Reading an antibody interface on a DUF4377 protein

The surface this antibody Fv covers is a patch of strands and loops on a DUF4377 domain-containing protein from Sphingobacterium. It includes an asparagine-bearing turn, a strand with an exposed glutamate, and a loop rich in small residues.

Target: MKRLLLAALIGTAALVSFSSCKKEYITQEVNVLDGTSYVFPVKSTEWIKEGNNTYRKDVAISDLDQRYYEDGHVSAAIIFDTSNDRYEAIPSELYGYQFSYNYSIGVVRIYANDVSGSTPVAPDNMKVKIVLTDASIGN

Starting design: VH: DVHLQESGPGLVKPSQSLSLTCYVTGYSITSESLLTWIRQFPGNKLEWMGYIFYLGTTSYNPSLKNRISITRDTSKNQFFLKLNSVTAEDTASYYCAATLFLEDTTETYWGQGTTLTVSS VL: QIVLTQSPAIMSASPGEKVTLTCSASSTVNTRYLYWYQQKPGSSPKLWIYSTSNLESGVPARFSGSGSGTSYSLTISSLEAEDGASYFCHQTYNSPKTFGGGTKLEIK

Predicted starting complex, target first:
């Protein structure tokens, strides 16, 4: 994500005051609506068990700030280390689990409910892709 | 003791909807569980139809997606199967099953099954 | 969807014989989510083996399960008359959950 800030000349023009000449800067902040992608390895041992068949992984993302929380969007996908041929978007039912997620400032929480019918276990080792998408307010 | 029992009309005409009830005793369906419908065709083939999770979400076999609905009434401790637009190919024995999520294990209970015939 | 193929559909064997039933999957199944069910006429299917190789409570020790990937089997080391039933493999790894077509084991 990059923003173009044309600010370098503002201070110089403002500090030089002449009776016959005055430089003014026009600072134009151009907002670029970017997506920022993060990929986290998640080991099976990192999941926290909640109840008898639910597992949670909290993913800290310090860039997930007030603006992304209020105006942007967080999307997530997973790929198991053993299958490695495609990312699967969540929420979805995959590989014996219902996967879902939510987010707050600074954290994405991923849930895995073991719906296989076997004794519940944490998901196998995977990568989680999280994308923070910026957006303009439409209302 | 956990017990499941299916109940239904036995006979349904083509193009109508089939509706089955699973009566559950000995366990609350609001507890951590997975409540499933399975059917067995003449010739013994088994088909997983779908489930309702104890939190209320459902998952259906894609072959049935536009016709199937699984619901529950937690106050009666019952869950239901509705299958729309039936044909003779829906003639089968229908089973309900419950998978209970216990602290370190699971337990699965099946009903006795009820036969449903689709015939004009 | 994962298609589970069991062949033959009908198998006959005598008491005392070793019997092996096979289940072939159209794609890899995680061994934790591969099951075997036993069904006798007039009864609902009963879970027999879970997670490929673990016997359900009350299942005789002459039964065993094995396999990985796409190839799984149920073995009876010395057949007894009471083992006559239909046997189905089942997977819950991929949705939809699926069953094999079954093998009917007839006792001679």
């Amino acid at each position: 994500m990059k923003r173009l800030l044309l600010a370098a000349l503002i201070g110089t023009a403002a500090l030089v005051s002449f009776s016959s000449c005055k430089k003014e800067y026009i600072t134009q902040e151009v907002n670029v609506l970017d997506g920022t992608s993060y990929v986290f390895p998640v080991k099976s041992t990192e999941w926290i068990k909640e109840g008898n068949n639910t597992y949670r992984k909290d993913v800290a993302i310090s860039d997930l700030d007030q603006r992304y929380y209020e105006d942007g969007h967080v999307s997530a996908a997973i790929i198991f280390d053993t299958s490695n041929d495609r990312y699967e978007a969540i929420p979805s039912e995959l590989y014996g689990y219902q996967f879902s997620y939510n987010y707050s400032i600074g954290v994405v929480r991923i849930y895995a409910n073991d719906v296989s019918g076997s004794t519940p276990v944490a998901p196998d080792n995977m990568k989680v892709k999280i994308v923070l998408t910026d957006a303009s307010i439409g209302n | 003791d956990v017990h499941l029992q299916e109940s239904g009309p036995g006979l349904v005409k083509p193009s109508q909807s089939l509706s089955l009830t699973c009566y559950v005793t000995g366990y609350s369906i609001t507890s951590e569980s997975l409540l499933t419908w399975i059917r067995q065709f003449p010739g013994n083939k088994l088909e997983w139809m779908g489930y309702i999770f104890y939190l209320g979400t459902t998952s259906y076999n894609p072959s049935l997606k536009n016709r199937i609905s699984i619901t529950r009434d937690t106050s009666k401790n019952q869950f239901f199967l509705k299958l729309n637009s039936v044909t003779a190919e829906d003639t089968a024995s229908y089973y309900c099953a419950a998978t209970l999520f216990l602290e370190d294990t699971t337990e699965t209970y099946w009903g006795q099954g009820t036969t449903l015939t689709v015939s004009s | 969807q994962i298609v589970l193929t069991q062949s033959p559909a009908i198998m006959s064997a005598s008491p005392g014989e070793k019997v092996t039933l096979t289940c072939s999957a159209s794609s890899t199944v995680n061994t934790r989510y591969l099951y075997w069910y036993q069904q006798k006429p007039g009864s609902s299917p009963k879970l027999w083996i879970y997670s490929t190789s673990n016997l359900e409570s009350g299942v005789p020790a002459r039964f065993s399960g094995s396999g990985s990937g796409t190839s799984y089997s149920l073995t009876i080391s010395s057949l007894e008359a009471e083992d006559g039933a239909s046997y189905f493999c089942h997977q819950t790894y991929n949705s939809p959950k699926t069953f094999g077509g079954g093998t009917k084991l007839e006792i001679k």

Every structure and binding outcome here is computed, not measured. Numbering runs sequentially along each chain; binder residues carry VH or VL, and unprefixed residues belong to the target. Each design is built on the best so far, the working design, and compared with it. Edits come in groups, so explanations are inferences.

What does VH L55K + VH F101Y + VH T106I do to the starting design?

Prediction: It binds more tightly and becomes the working design. In CDR-H2, VH K55 hydrogen-bonds to T54, where leucine made no lasting contact. In CDR-H3, VH Y101 keeps phenylalanine's contacts with N52 and N53, adding P120 and a hydrogen bond to the D114 backbone. VH I106 trades a bond to the G117 backbone for contact with T119. Longer polar reach plausibly helps.

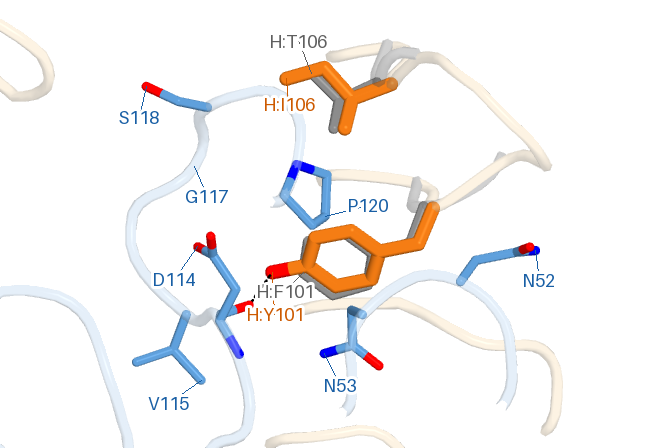
VH F101Y and VH T106I near N52, D114 and S118, with old side chains gray, new ones orange and target residues blue. In every panel, a dashed line is a polar contact in that particular model; only those that persist from model to model count as bonds in the text.

What about VH L34W + VH Y54S + VH E103N?

Prediction: Computed binding falls sharply, and no reliable placement emerges. VH L34, in CDR-H1, rested against V115, where tryptophan may be too bulky. Serine may be too short to replace the bond from VH Y54 to N53.

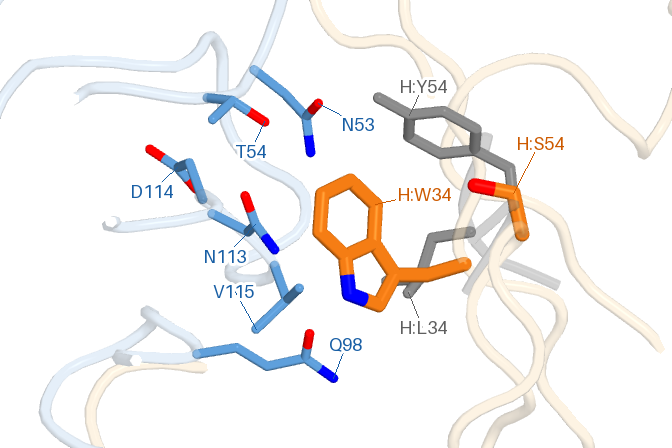
VH L34W and VH Y54S near V115 and N53, overlaid on the earlier pose.

How does VH F53L + VH T105Y + VL Y33N fare?

Prediction: Computed binding goes up, and these edits carry forward. VH L53 keeps N113 and V115 but leaves N53, against which VH Y54 now settles; perhaps the smaller side chain makes room. VH Y105 only grazes T119, as threonine did. VL N33 gives up a hydrogen bond to Y97, so the contacts explain the gain only partly.

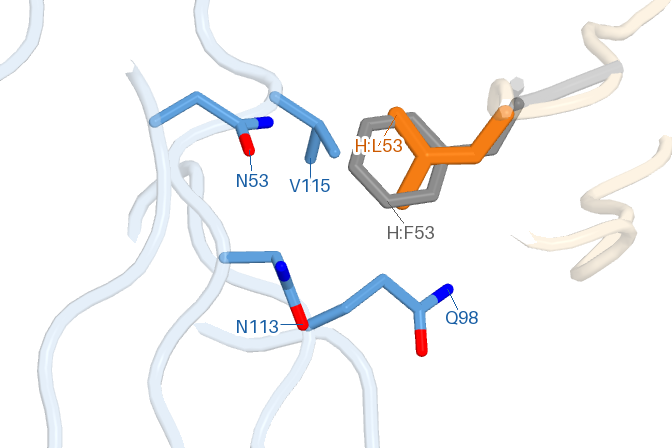
VH F53L beside N53, N113 and V115.

What follows from VH Y51I + VH L53T + VH Y105D?

Prediction: Binding is much weaker. In CDR-H2, VH I51 still touches V115 but, lacking a hydroxyl, loses tyrosine's hydrogen bonds to E93 and Q98. The shorter VH T53 scarcely reaches N113 and V115, and VH D105 has no lasting partner.

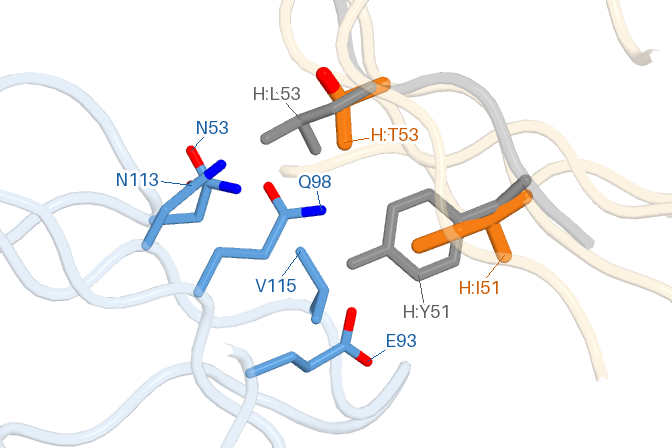
VH Y51I and VH L53T facing E93, Q98 and V115.

Where does VH L34M + VH D104K + VL Y93D lead?

Prediction: Computed binding goes down. VH M34 still meets V115, VH K104 makes no stable contact, and VL D93, in CDR-L3, keeps the backbone pairing with Y95 and G96. The cost may be indirect, since VH L53 loses N113 and VH Y54 loses N53.

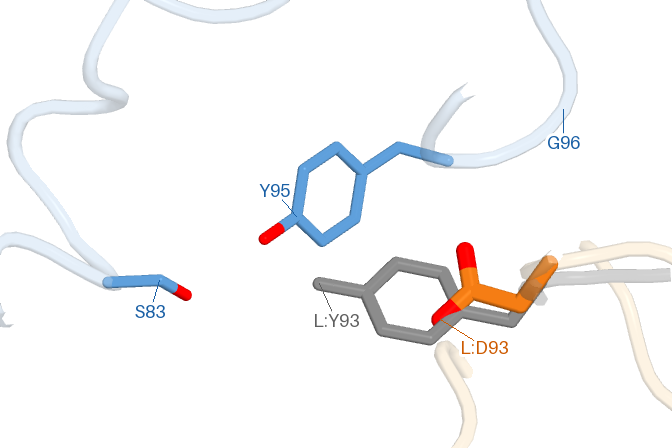
VL Y93D beside Y95 and G96.

And VH K55L + VH Y101F + VL Y93F?

Prediction: This design binds more weakly. Reverting the VH positions removes the hydrogen bonds to T54 and the D114 backbone, while VL F93 preserves tyrosine's contacts. That supports a role for the lysine's amine, the VH tyrosine's hydroxyl, or both.

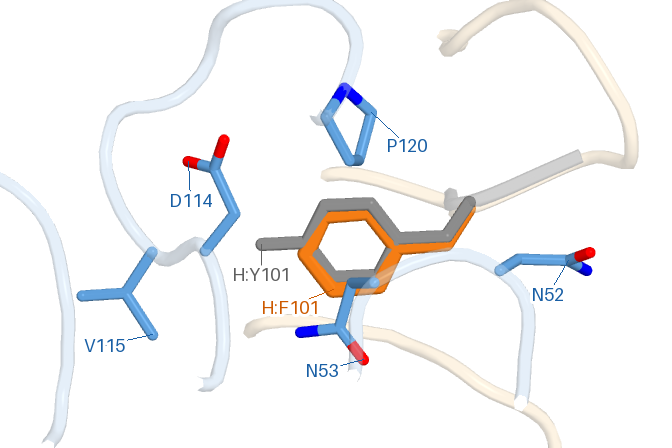
VH Y101F near N52, D114 and P120.

What happens with VH E32L + VH T58Y + VL Y35K?

Prediction: Computed binding drops. Leucine cannot accept the hydrogen bonds that VH E32, in CDR-H1, took from the N52 and N53 backbone. VL K35, in CDR-L1, bonds to the backbone of S116 and G117 but loses tyrosine's hold on S118. VH Y58 remains peripheral.

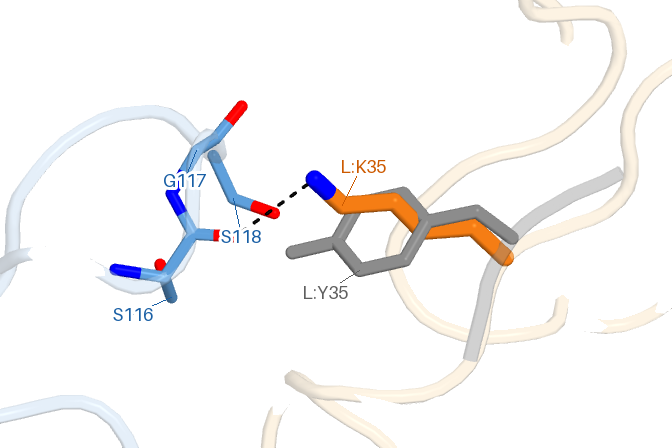
VL Y35K along S116, G117 and S118.

What comes of VH T57S + VL R32N + VL S95R?

Prediction: Binding weakens greatly, with no dependable arrangement to inspect. VL R32, in CDR-L1, formed a salt bridge with D114, bonded to S116 and lay against V121; asparagine lacks its charge and length. Arginine might also crowd E93, where the small VL S95 fitted.

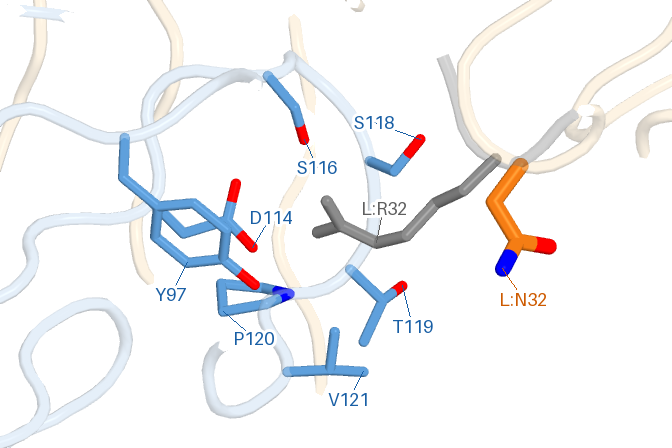
VL R32N near D114, S116 and V121, overlaid on the earlier pose.

What would VH Y51R + VH Y54V + VH I106L do?

Prediction: Computed binding plunges, and the placement is uncertain. Arginine could in principle pair with E93, but may not reproduce the fit of VH Y51 against E93 and V115. Valine cannot supply the bonds VH Y54 made to N53 and T54.

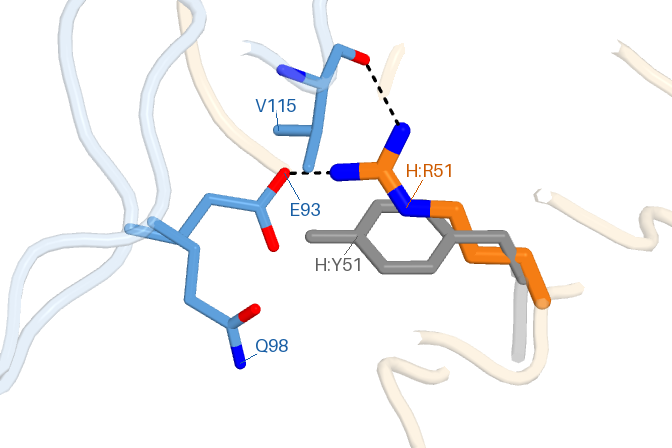
VH Y51R near E93, Q98 and V115.

How about VH Y101T + VH L102Y + VL R32N?

Prediction: The design binds far more weakly. VH T101 retains N52, N53 and P120 but misses the D114 backbone, and VL N32 loses the salt bridge. VH Y102 merely brushes the surface. Releasing D114 from both chains is a plausible cause.

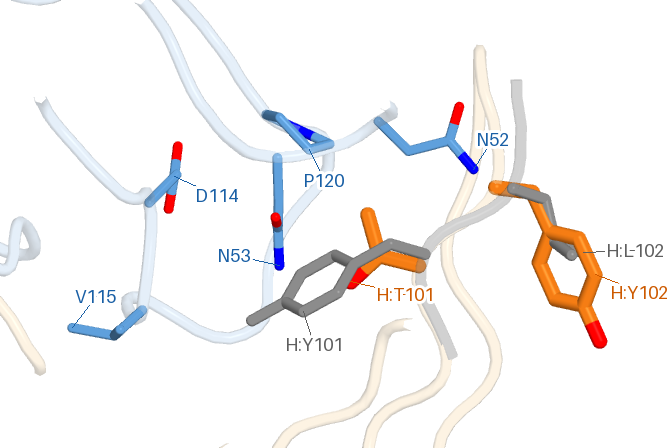
VH Y101T and VH L102Y near N52, D114 and P120.

What is the effect of VH Y54W + VL N94E + VL K97H?

Prediction: Binding is tighter, making this the working design. VH W54 lies against N53 without tyrosine's hydrogen bonds, suggesting that a broad ring can suffice. In CDR-L3, VL H97 bonds to E93, whereas lysine bonded to the V115 backbone. VL E94 finds no lasting partner, while VL Y35 gains contacts with G117 and the S118 backbone.

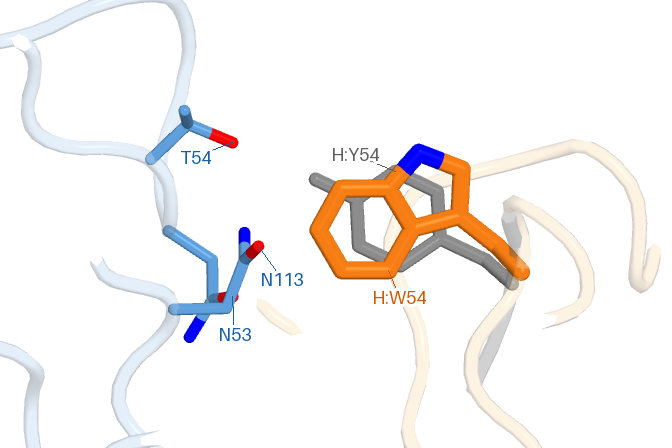
VH Y54W near N53, T54 and N113.

How does VH L53P + VL Y93F + VL S95G compare?

Prediction: Computed binding goes down steeply. VH P53 loses V115 and only skims Q98 and N113. Proline may distort CDR-H2, as neighbouring VH W54 also leaves N53. VL G95 gives up E93, while VL F93 again keeps its contacts.

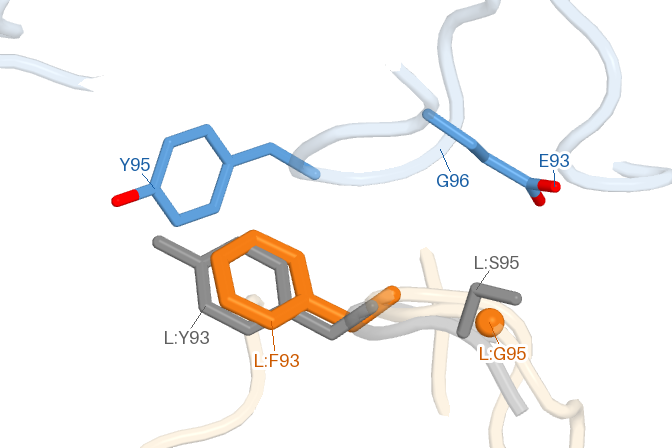
VL Y93F and VL S95G near E93, Y95 and G96.

What results from VH Y51D + VH W54F + VL T92S?

Prediction: Much weaker binding. VH D51 puts a negative charge beside E93, forfeiting tyrosine's hydrogen bond and its contact with V115. This is the likeliest cause, since VH F54 still meets N53 and VL S92 still holds S116.

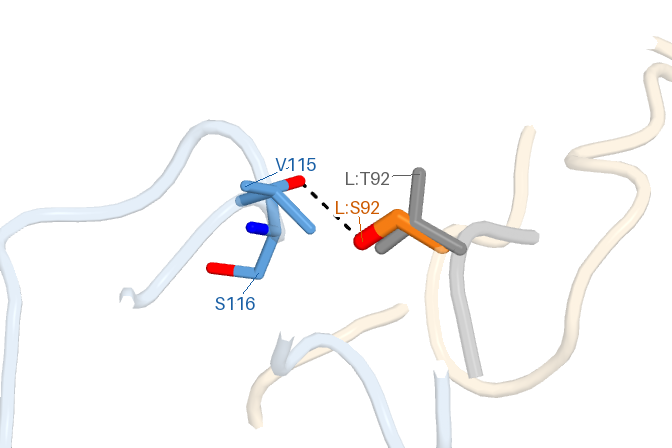
VL T92S beside V115 and S116.

What does VH E32N + VH E103L + VH I106H bring?

Prediction: Computed binding falls a long way. VH N32 bonds to N53 but loses G51 and glutamate's backbone bonds to the turn, and VH K55 loses its bond to N113, its partner in the working design. New hydrogen bonds, from the VH L103 backbone to K49 and from VH H106 to T119, apparently fail to compensate.

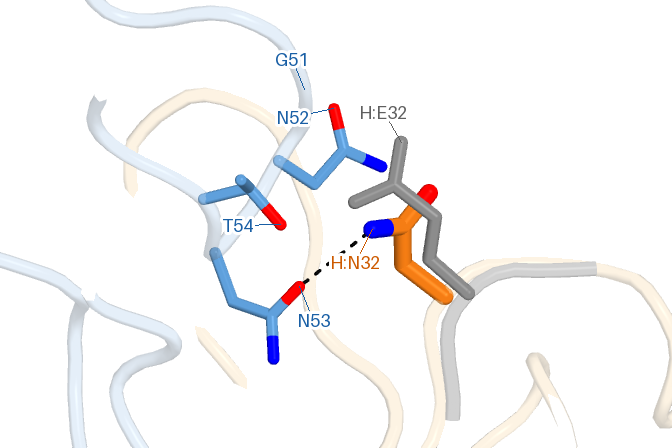
VH E32N beside G51, N52 and N53.

The best design overall is the one that introduces VH Y54W + VL N94E + VL K97H. It also carries VH F53L + VH L55K + VH F101Y + VH T105Y + VH T106I + VL Y33N. Its interface is confidently modelled, and it is predicted to bind far more tightly than the start.

Final design: VH: DVHLQESGPGLVKPSQSLSLTCYVTGYSITSESLLTWIRQFPGNKLEWMGYILWKGTTSYNPSLKNRISITRDTSKNQFFLKLNSVTAEDTASYYCAATLYLEDYIETYWGQGTTLTVSS VL: QIVLTQSPAIMSASPGEKVTLTCSASSTVNTRNLYWYQQKPGSSPKLWIYSTSNLESGVPARFSGSGSGTSYSLTISSLEAEDGASYFCHQTYESPHTFGGGTKLEIK

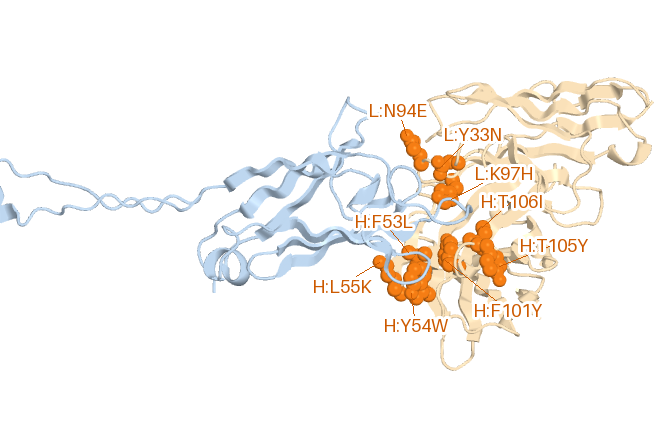
The final complex, target pale blue and binder pale orange, with side chains that differ from the start as orange spheres.

So what does this target want? Although no edit is tested alone, the predictions favor hydrogen-bond donors around E93, notably VH Y51, supported by VH S59 and VL H97. They favor leucines at VH 34 and VH 53 against V115, and D114 held by both VL R32 and VH Y101. The asparagine turn suits glutamate at VH 32 and a large aromatic at VH 54, with VH K55 reaching T54 or N113. VL Y35 and VL T92 supply hydroxyls near the serine-rich loop, while VL Y93 pairs through its backbone with Y95 and G96.

The predictions argue against negative charge facing E93, replacing VH Y51, proline at VH 53, great bulk at VH 34, and shortening the side chains that reach D114 or the asparagine turn.